The target was an S-protein homolog from Cucurbitaceae.

Target sequence: MESVNPLCFILLLGLGSNMLMKPCFAQPTESKVQLPFSRWQVTIYNHMIDSTLMVHCKSKDNDLGRHEIKQGDNYFLKFKENIWQTTQFWCHFSSKYGQVTGDVFWPEEGSRLSDECNDHNCVWSAQDGGIFLLRGSINSYQLAYPWKK

Starting minibinder sequence: MASFFDDDFESEEEEAAFLAFLKEMEAKGEPVRLNLDNGIYVASGSIYRRIRREFRRRYRARRA

In silico complex, binder last:
């Protein structure tokens, strides 16, 4: 049987299993400034060869502002898990190749974006052809939003 | 990956100090946005890494 906490197993190699357990004896994880450990992130890379990426993201209740992202840099947003099931984020993107608006995070009611996000990090990439989603299930970028002139 | 903040701080006190530092940077006009009541914040990766590096340098110096 696999232990839910490997520290208990490791601490007690063989028959000398004392529960000393760091996992069993870990102090409470409750912290006033610490959000739940299941926080989500959306990351958007600028992988274009020779263009700055303008990104302006919003949700229903938040305007996250306009940001210009240099080639090779990224933009990210982090948010609590307790809002990930009810919150949609969408972004307007602009570059020398054109512009496009598209969702970068959405609730699980339709498309299962979370299946493509490794470790609660949904990764997008602005490339010369448009905005790509890194599909974590197949470890490959897939075009989601082509640039429009 | 687990909580992004927990793995990078030596203590809960340090994490609280960093969040206060981020709020101060937003108030000074750095391109970061915070809504701590909703747990939302954004930045460019390079700006965030610079701010975090500066915070950790200052925080560790105060403890010397």
């Amino acid at each position: 049987m696999e232990s839910v906490n490997p520290l208990c197993f490791i601490l007690l190699l063989g028959l000398g299993s004392n529960m000393l357990m760091k996992p069993c004896f870990a102090q409470p994880t409750e912290s006033k400034v610490q959000l739940p450990f299941s926080r989500w992130q959306v990351t958007i890379y600028n992988h274009m060869i020779d263009s700055t990426l303008m990104v302006h993201c919003k949700s229903k209740d938040n305007d996250l502002g306009r940001h210009e992202i240099k080639q090779g840099d990224n933009y990210f947003l982090k948010f609590k898990e307790n809002i990930w099931q009810t919150t949609q984020f969408w972004c307007h993107f602009s570059s020398k190749y054109g512009q496009v608006t598209g969702d970068v995070f959405w609730p699980e009611e339709g498309s299962r974006l979370s299946d493509e996000c490794n470790d609660h990090n949904c990764v997008w990439s602005a490339q010369d052809g448009g905005i790509f989603l890194l599909r974590g299930s197949i470890n490959s970028y897939q075009l989601a939003y082509p640039w429009k002139k | 990956m687990a909580s992004f903040f927990d793995d990078d701080f030596e203590s809960e006190e340090e994490e609280a100090a960093f969040l206060a530092f981020l709020k101060e940077m937003e108030a000074k006009g750095e391109p970061v946005r915070l809504n701590l009541d909703n747990g939302i914040y954004v930045a460019s990766g390079s700006i965030y890494r610079r701010i975090r590096r500066e915070f950790r340098r200052r925080y560790r110096a105060r403890r010397a």

All structures and binding outcomes described here were predicted computationally, not measured.

## Round 1

The binder edit Asn35→Arg left predicted binding about the same. Asn35, in the binder's first strand, had formed a hydrogen bond with target Asn62, whereas arginine found no lasting partner. The pose shifted, so that binder Asn38 bonded to target Asn62 and binder Ile40 met target Leu64, which may have made up for the lost bond. The starting sequence remained the working design.

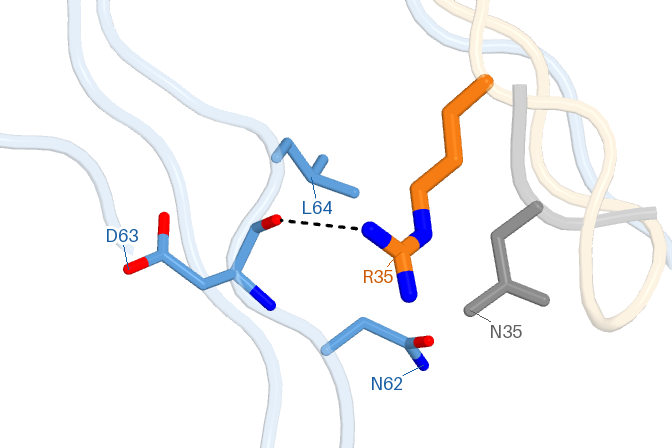
Asn35→Arg near target Asn62, Asp63 and Leu64, with the old binder laid onto the new pose (old side chain gray, new side chain orange, target residues blue). Throughout, dashed lines are the polar contacts of just the one model drawn; a bond that most other predictions lack is treated as absent in the text.

## Round 2

Pro31→Leu gave a predicted loss and was discarded. Pro31, in a binder loop, had only grazed target His67, yet the leucine variant could not be placed on the target with confidence. So slight a contact does not readily explain the loss. Proline restricts the backbone and may have held the loop in a useful shape.

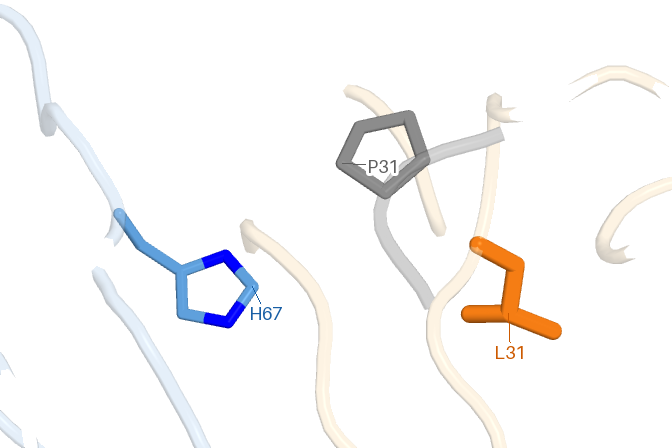
Pro31→Leu beside target His67.

## Round 3

With Val42→Phe + Ala43→Leu + Ser46→Asn, the binder was predicted to bind more weakly. In its second strand, Val42 had rested against target Leu64, Tyr75 and Leu77, while Ala43 had lain against target Phe76 and paired with its backbone. Ser46, in the binder's second helix, had hydrogen-bonded to target Asp73. The variant had no reliable placement and was dropped. Larger side chains may have crowded the paired strands, but no single edit could be blamed.

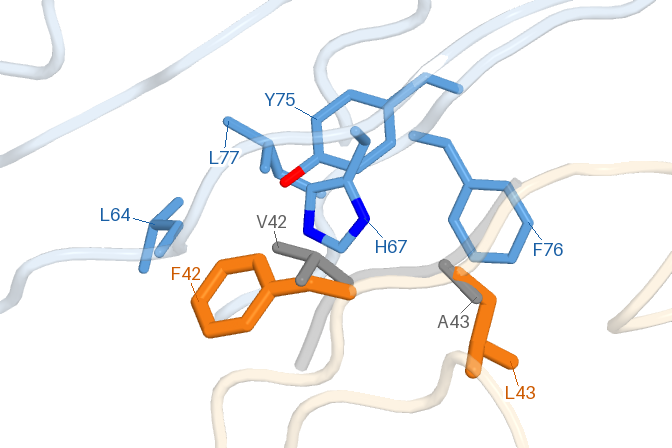
Val42→Phe + Ala43→Leu with target Leu64, His67, Tyr75, Phe76 and Leu77.

## Round 4

Glu15→Ile + Ala16→Lys + Tyr41→Val came out far behind in the prediction and was not kept. Glu15 and Ala16, in the binder's first helix, had made no persistent contact with the target. Tyr41, in its second strand, had leaned on target Phe76 and Lys78 and shared a backbone hydrogen bond with the latter. The variant's binding mode was uncertain. Valine may have been too short to cover that surface, although the helix edits could also have disturbed the binder's fold.

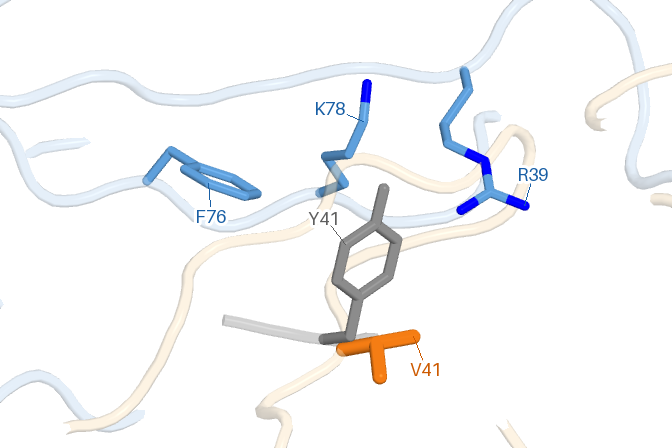
Tyr41→Val near target Arg39, Phe76 and Lys78, with the variant laid onto the earlier design's pose.

## Round 5

Arg49→Gln made no appreciable difference to predicted binding, and the working design stood. Arg49, in the binder's second helix, had brushed target Asp73 and Asn74, and glutamine did not consistently reach the target. Although arginine can pair with aspartate, its positive charge appeared to contribute little here.

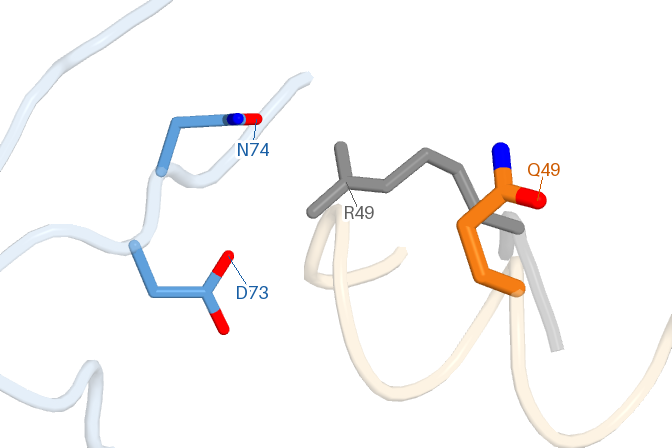
Arg49→Gln with target Asp73 and Asn74.

## Round 6

A predicted loss followed Asn38→Met + Val42→Glu + Ser46→Asn, and the edits were set aside. Binder Asn38, in a loop, had only skimmed target Asn62 and Lys80, whereas binder Val42 had sat on a largely hydrophobic patch and Ser46 had bonded to target Asp73. No dependable arrangement of the complex emerged. Burying a charged glutamate against target Leu64, Tyr75 and Leu77 would plausibly be costly. However, Ser46→Asn was also part of the loss in round 3, and the effects were not separated.

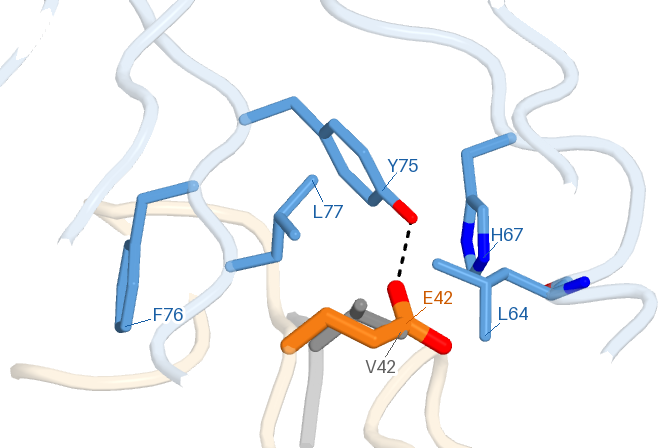
Val42→Glu with target Leu64, His67, Tyr75, Phe76 and Leu77.

## Round 7

Val42→Tyr came out about level with the working design in the prediction. In a shifted pose, tyrosine kept valine's contacts with target Leu64, Tyr75 and Leu77 and also reached His67. The patch could therefore accommodate an aromatic ring, suggesting that bulk at binder position 42 was not enough to explain round 3. With no benefit from the added contact, valine was retained.

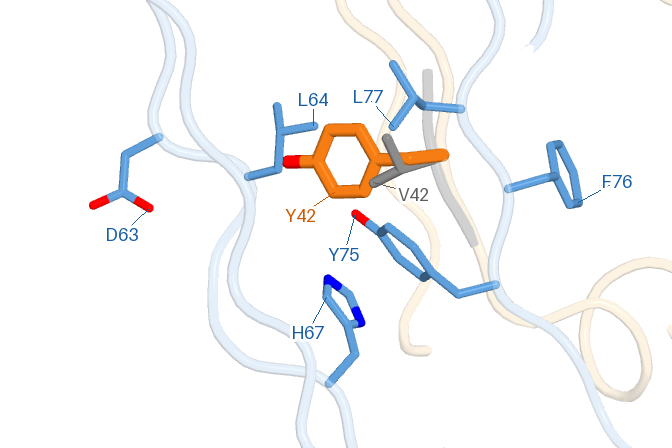
Val42→Tyr with target Asp63, Leu64, His67, Tyr75, Phe76 and Leu77.

## Round 8

Asn35→Leu brought neither a predicted gain nor a loss and was not adopted. Leucine replaced the first strand's hydrogen bond to target Asn62 with packing against Asn62 and Leu64. The pose moved, and binder Asn38 again took up a bond to target Asn62. Together with round 1, this suggested that position 35 was tolerant because a nearby residue could assume its polar role.

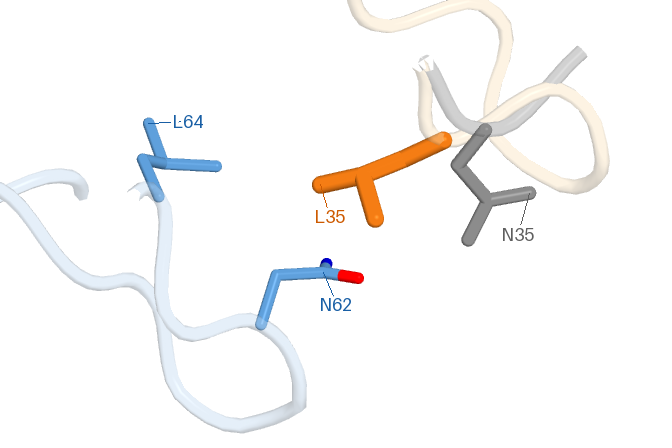
Asn35→Leu with target Asn62 and Leu64.

## Round 9

After Met1→Ala + Glu12→Leu + Arg33→Ser, predicted binding was essentially unchanged. Binder positions 1, at the N-terminus, and 12, in the first helix, had no stable target contact before or after. Arg33, in the first strand, had bonded to the backbone of target Asp63 and lain against Leu64; serine bonded to the Leu64 backbone instead. As the pose adjusted, binder Asn38 bonded to target Asn62 and binder Ile40 met target Leu64, perhaps compensating for the shorter side chain. None of the edits was carried forward.

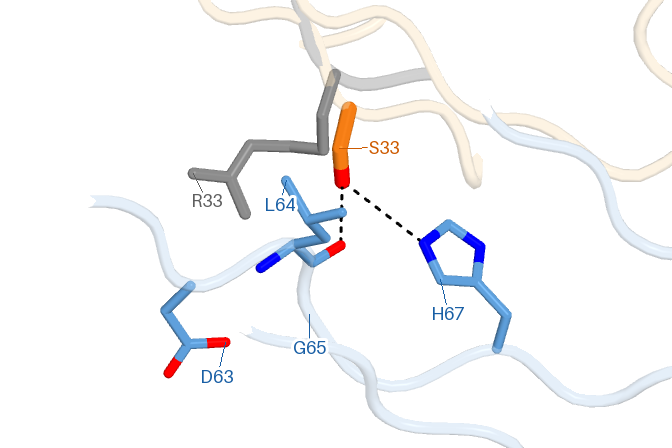
Arg33→Ser with target Asp63, Leu64, Gly65 and His67.

## Round 10

Tyr41→Met produced a large predicted gain, and the variant became the working design. Like tyrosine, methionine lay against target Phe76 and Lys78 and kept the second strand's backbone hydrogen bond to Lys78, so the contacts alone do not explain the gain. Its flexible, nonpolar side chain may have fitted the phenyl ring and the lysine's hydrocarbon stem better than a ring bearing a polar hydroxyl.

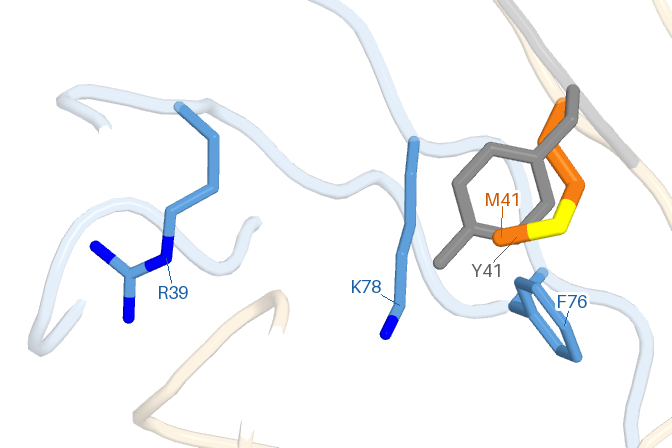
Tyr41→Met with target Arg39, Phe76 and Lys78.

## Round 11

The Ser3→Glu variant was predicted to bind more tightly, and the edit joined Met41 in the working design. Ser3, in the binder's N-terminal loop, had scarcely reached target Arg39. Glu3 formed backbone hydrogen bonds to target Gln41, Tyr45 and Asn121, along with a hydrogen bond to Asn74. In the shifted pose, binder Phe4 left target Lys78 for Gln41 and Asn121, and binder Phe5 gained a backbone bond to target Gln41. The gain may have reflected this resettling of the loop as much as glutamate's longer reach as a hydrogen-bond acceptor.

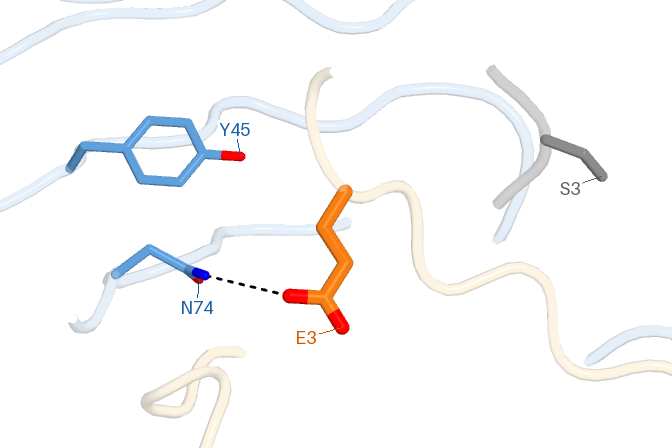
Ser3→Glu near target Tyr45 and Asn74, with the old binder laid onto the new pose.

## Round 12

Phe4→Leu + Asn38→Gln + Ala43→Ile led to a large predicted loss and was rejected. Binder Phe4 had nestled against target Gln41 and Asn121, but leucine made only glancing contact with these and with Arg39 and His120. Binder Gln38 preserved the bond that Asn38 by then made to target Asn62, and binder Ile43 preserved alanine's contacts with target Phe76. Binder Phe5 and Val42 gained contacts with target Lys78 and His67, respectively, while Glu3 lost its bonds to target Gln41, Tyr45 and Asn74. A loosened N-terminal loop or extra bulk at position 43 could each have contributed.

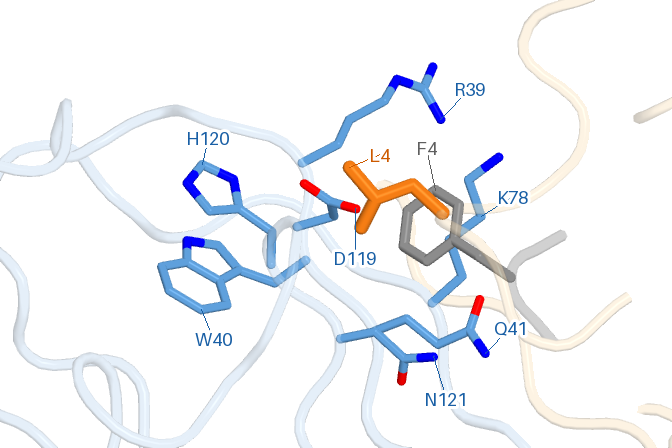
Phe4→Leu with target Arg39, Trp40, Gln41, Lys78, Asp119, His120 and Asn121.

## Round 13

With Phe9→Leu, the binder was predicted to bind far more weakly, so phenylalanine stayed. In the working design, this loop residue had lain against target Val33 and Leu35 and paired with the Val33 backbone. Leucine held none of these contacts, and binder Glu3 again lost its bonds to target Gln41, Tyr45 and Asn74. The broad aromatic ring may have anchored the loop in a way that a smaller hydrophobic group could not.

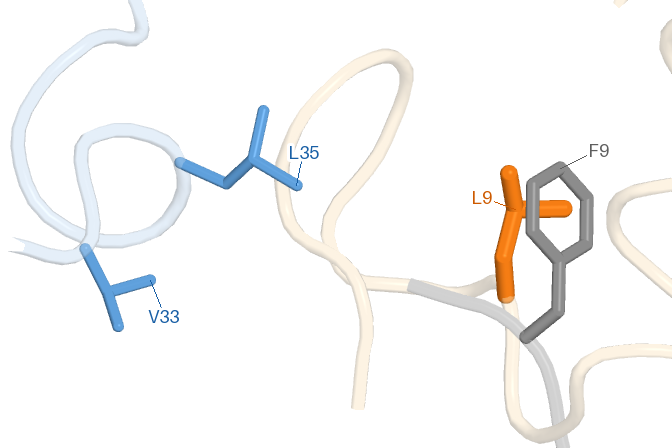
Phe9→Leu with target Val33 and Leu35.

## Round 14

Glu10→Asp came out behind in the prediction and was not retained. Neither residue engaged the target consistently from this binder loop position, but the pose moved and binder Glu3 lost its bonds to target Gln41, Tyr45 and Asn74. Because the edit preserved the charge, an indirect effect of the shorter side chain on loop shape was a plausible cause.

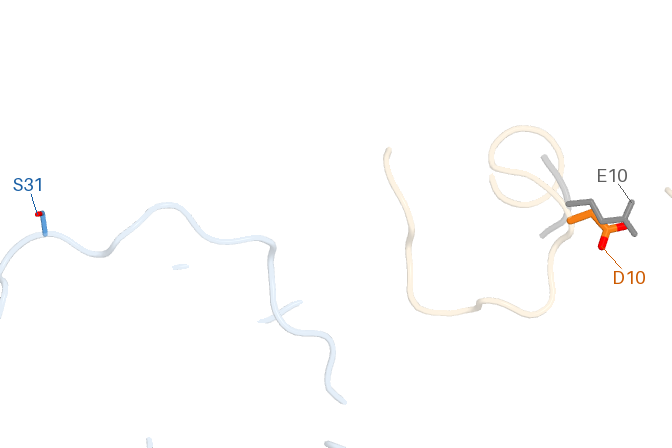
Glu10→Asp with target Ser31.

## Round 15

Asp7→Glu + Asn38→Gln + Met41→Phe came out ahead in the prediction, and all three edits entered the working design. In the binder's loops, Glu7 gave up aspartate's contact with target Leu35, while Gln38 maintained the hydrogen bond to target Asn62. Binder Phe41 kept the contact with target Phe76 and the backbone bond to Lys78, but lost methionine's packing against Phe37 and Lys78.

The pose shifted, bringing binder Phe4 against target Arg39, Lys78 and Phe79. Binder Glu3 lost its bonds to target Gln41, Tyr45 and Asn74, so these were not essential to a favorable prediction. Aromatic packing at position 41 and the new seat for Phe4 may have outweighed the lost contacts, although no edit could be credited individually.

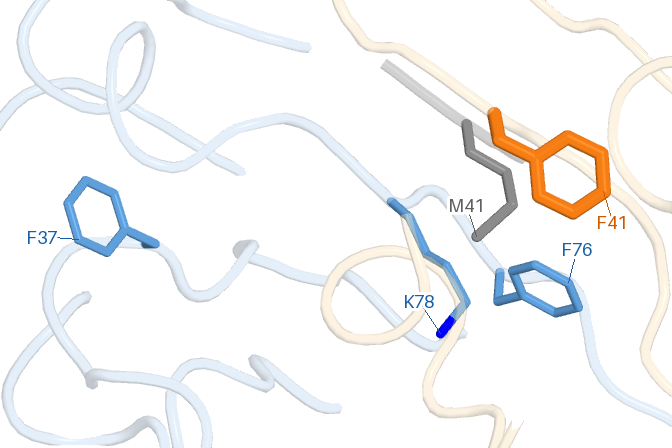
Met41→Phe with target Phe37, Phe76 and Lys78.

## Round 16

Ala43→Val resulted in a large predicted loss, and alanine was kept. Valine preserved the second strand's backbone bond and packing with target Phe76. Binder Phe41 even gained contact with target Lys78, and binder Gly45 a backbone bond to target Asn74, so the contacts do not account for the result. A larger, branched side chain may have strained the fit of this strand. That would agree with the losses involving leucine and isoleucine here, though both came with other edits.

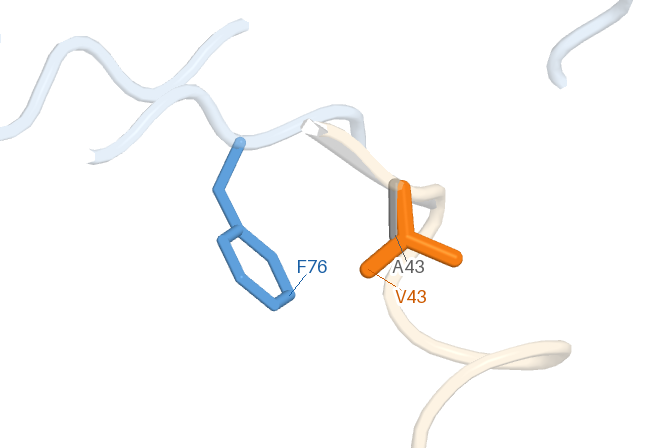
Ala43→Val beside target Phe76.

## Final design

The best design was that of round 15, which came out far ahead of the start in the prediction and had a confidently modelled interface. Relative to the starting binder, it carried Ser3→Glu + Asp7→Glu + Asn38→Gln + Tyr41→Phe.

Final sequence: MAEFFDEDFESEEEEAAFLAFLKEMEAKGEPVRLNLDQGIFVASGSIYRRIRREFRRRYRARRA

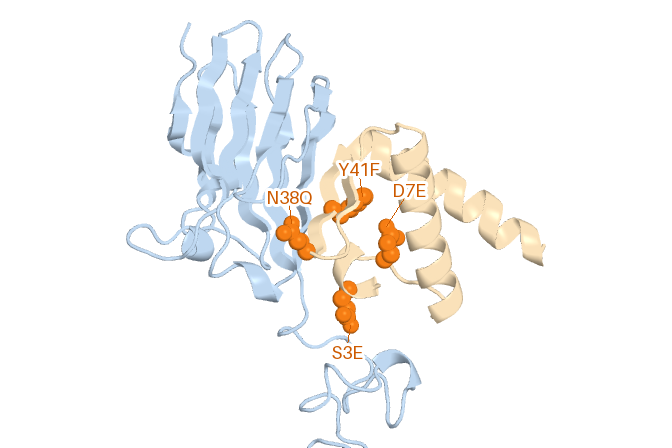
The whole final complex, with the target pale blue, the binder pale orange and the side chains that differ from the start as orange spheres.

## What the predictions favored

The predictions favored a binder whose second strand paired with the target strand running from Asp73 to Lys80. Binder Gly39, Phe41, Ala43 and the following Gly45 made backbone bonds to target Lys80, Lys78, Phe76 and Asn74, respectively, and binder Ser46 bonded to target Asp73. Position 41 did best with a sizeable nonpolar side chain against target Phe76, either methionine or, alongside other edits, phenylalanine. Position 42 accepted valine or tyrosine against target Leu64, Tyr75 and Leu77, while position 43 favored the small alanine. Binder Ile40 added hydrophobic contact with target Ile83 and Phe89.

Outside this core, the predictions favored keeping the binder's Phe9, Glu10 and Pro31, and probably an aromatic residue at position 4. In the final design, binder Asp6 formed salt bridges with target Arg39 and Lys78, suggesting a place for an acidic side chain, though it was never varied. Binder positions 33, 35 and 49 tolerated the substitutions tried.

The predictions argued against enlarging binder Ala43, shortening the side chains at positions 9 and 10, or exchanging Pro31 for leucine. Valine at 41, glutamate at 42, asparagine at 46 and leucine at 4 also looked best avoided, with less certainty because each was tested only in combination.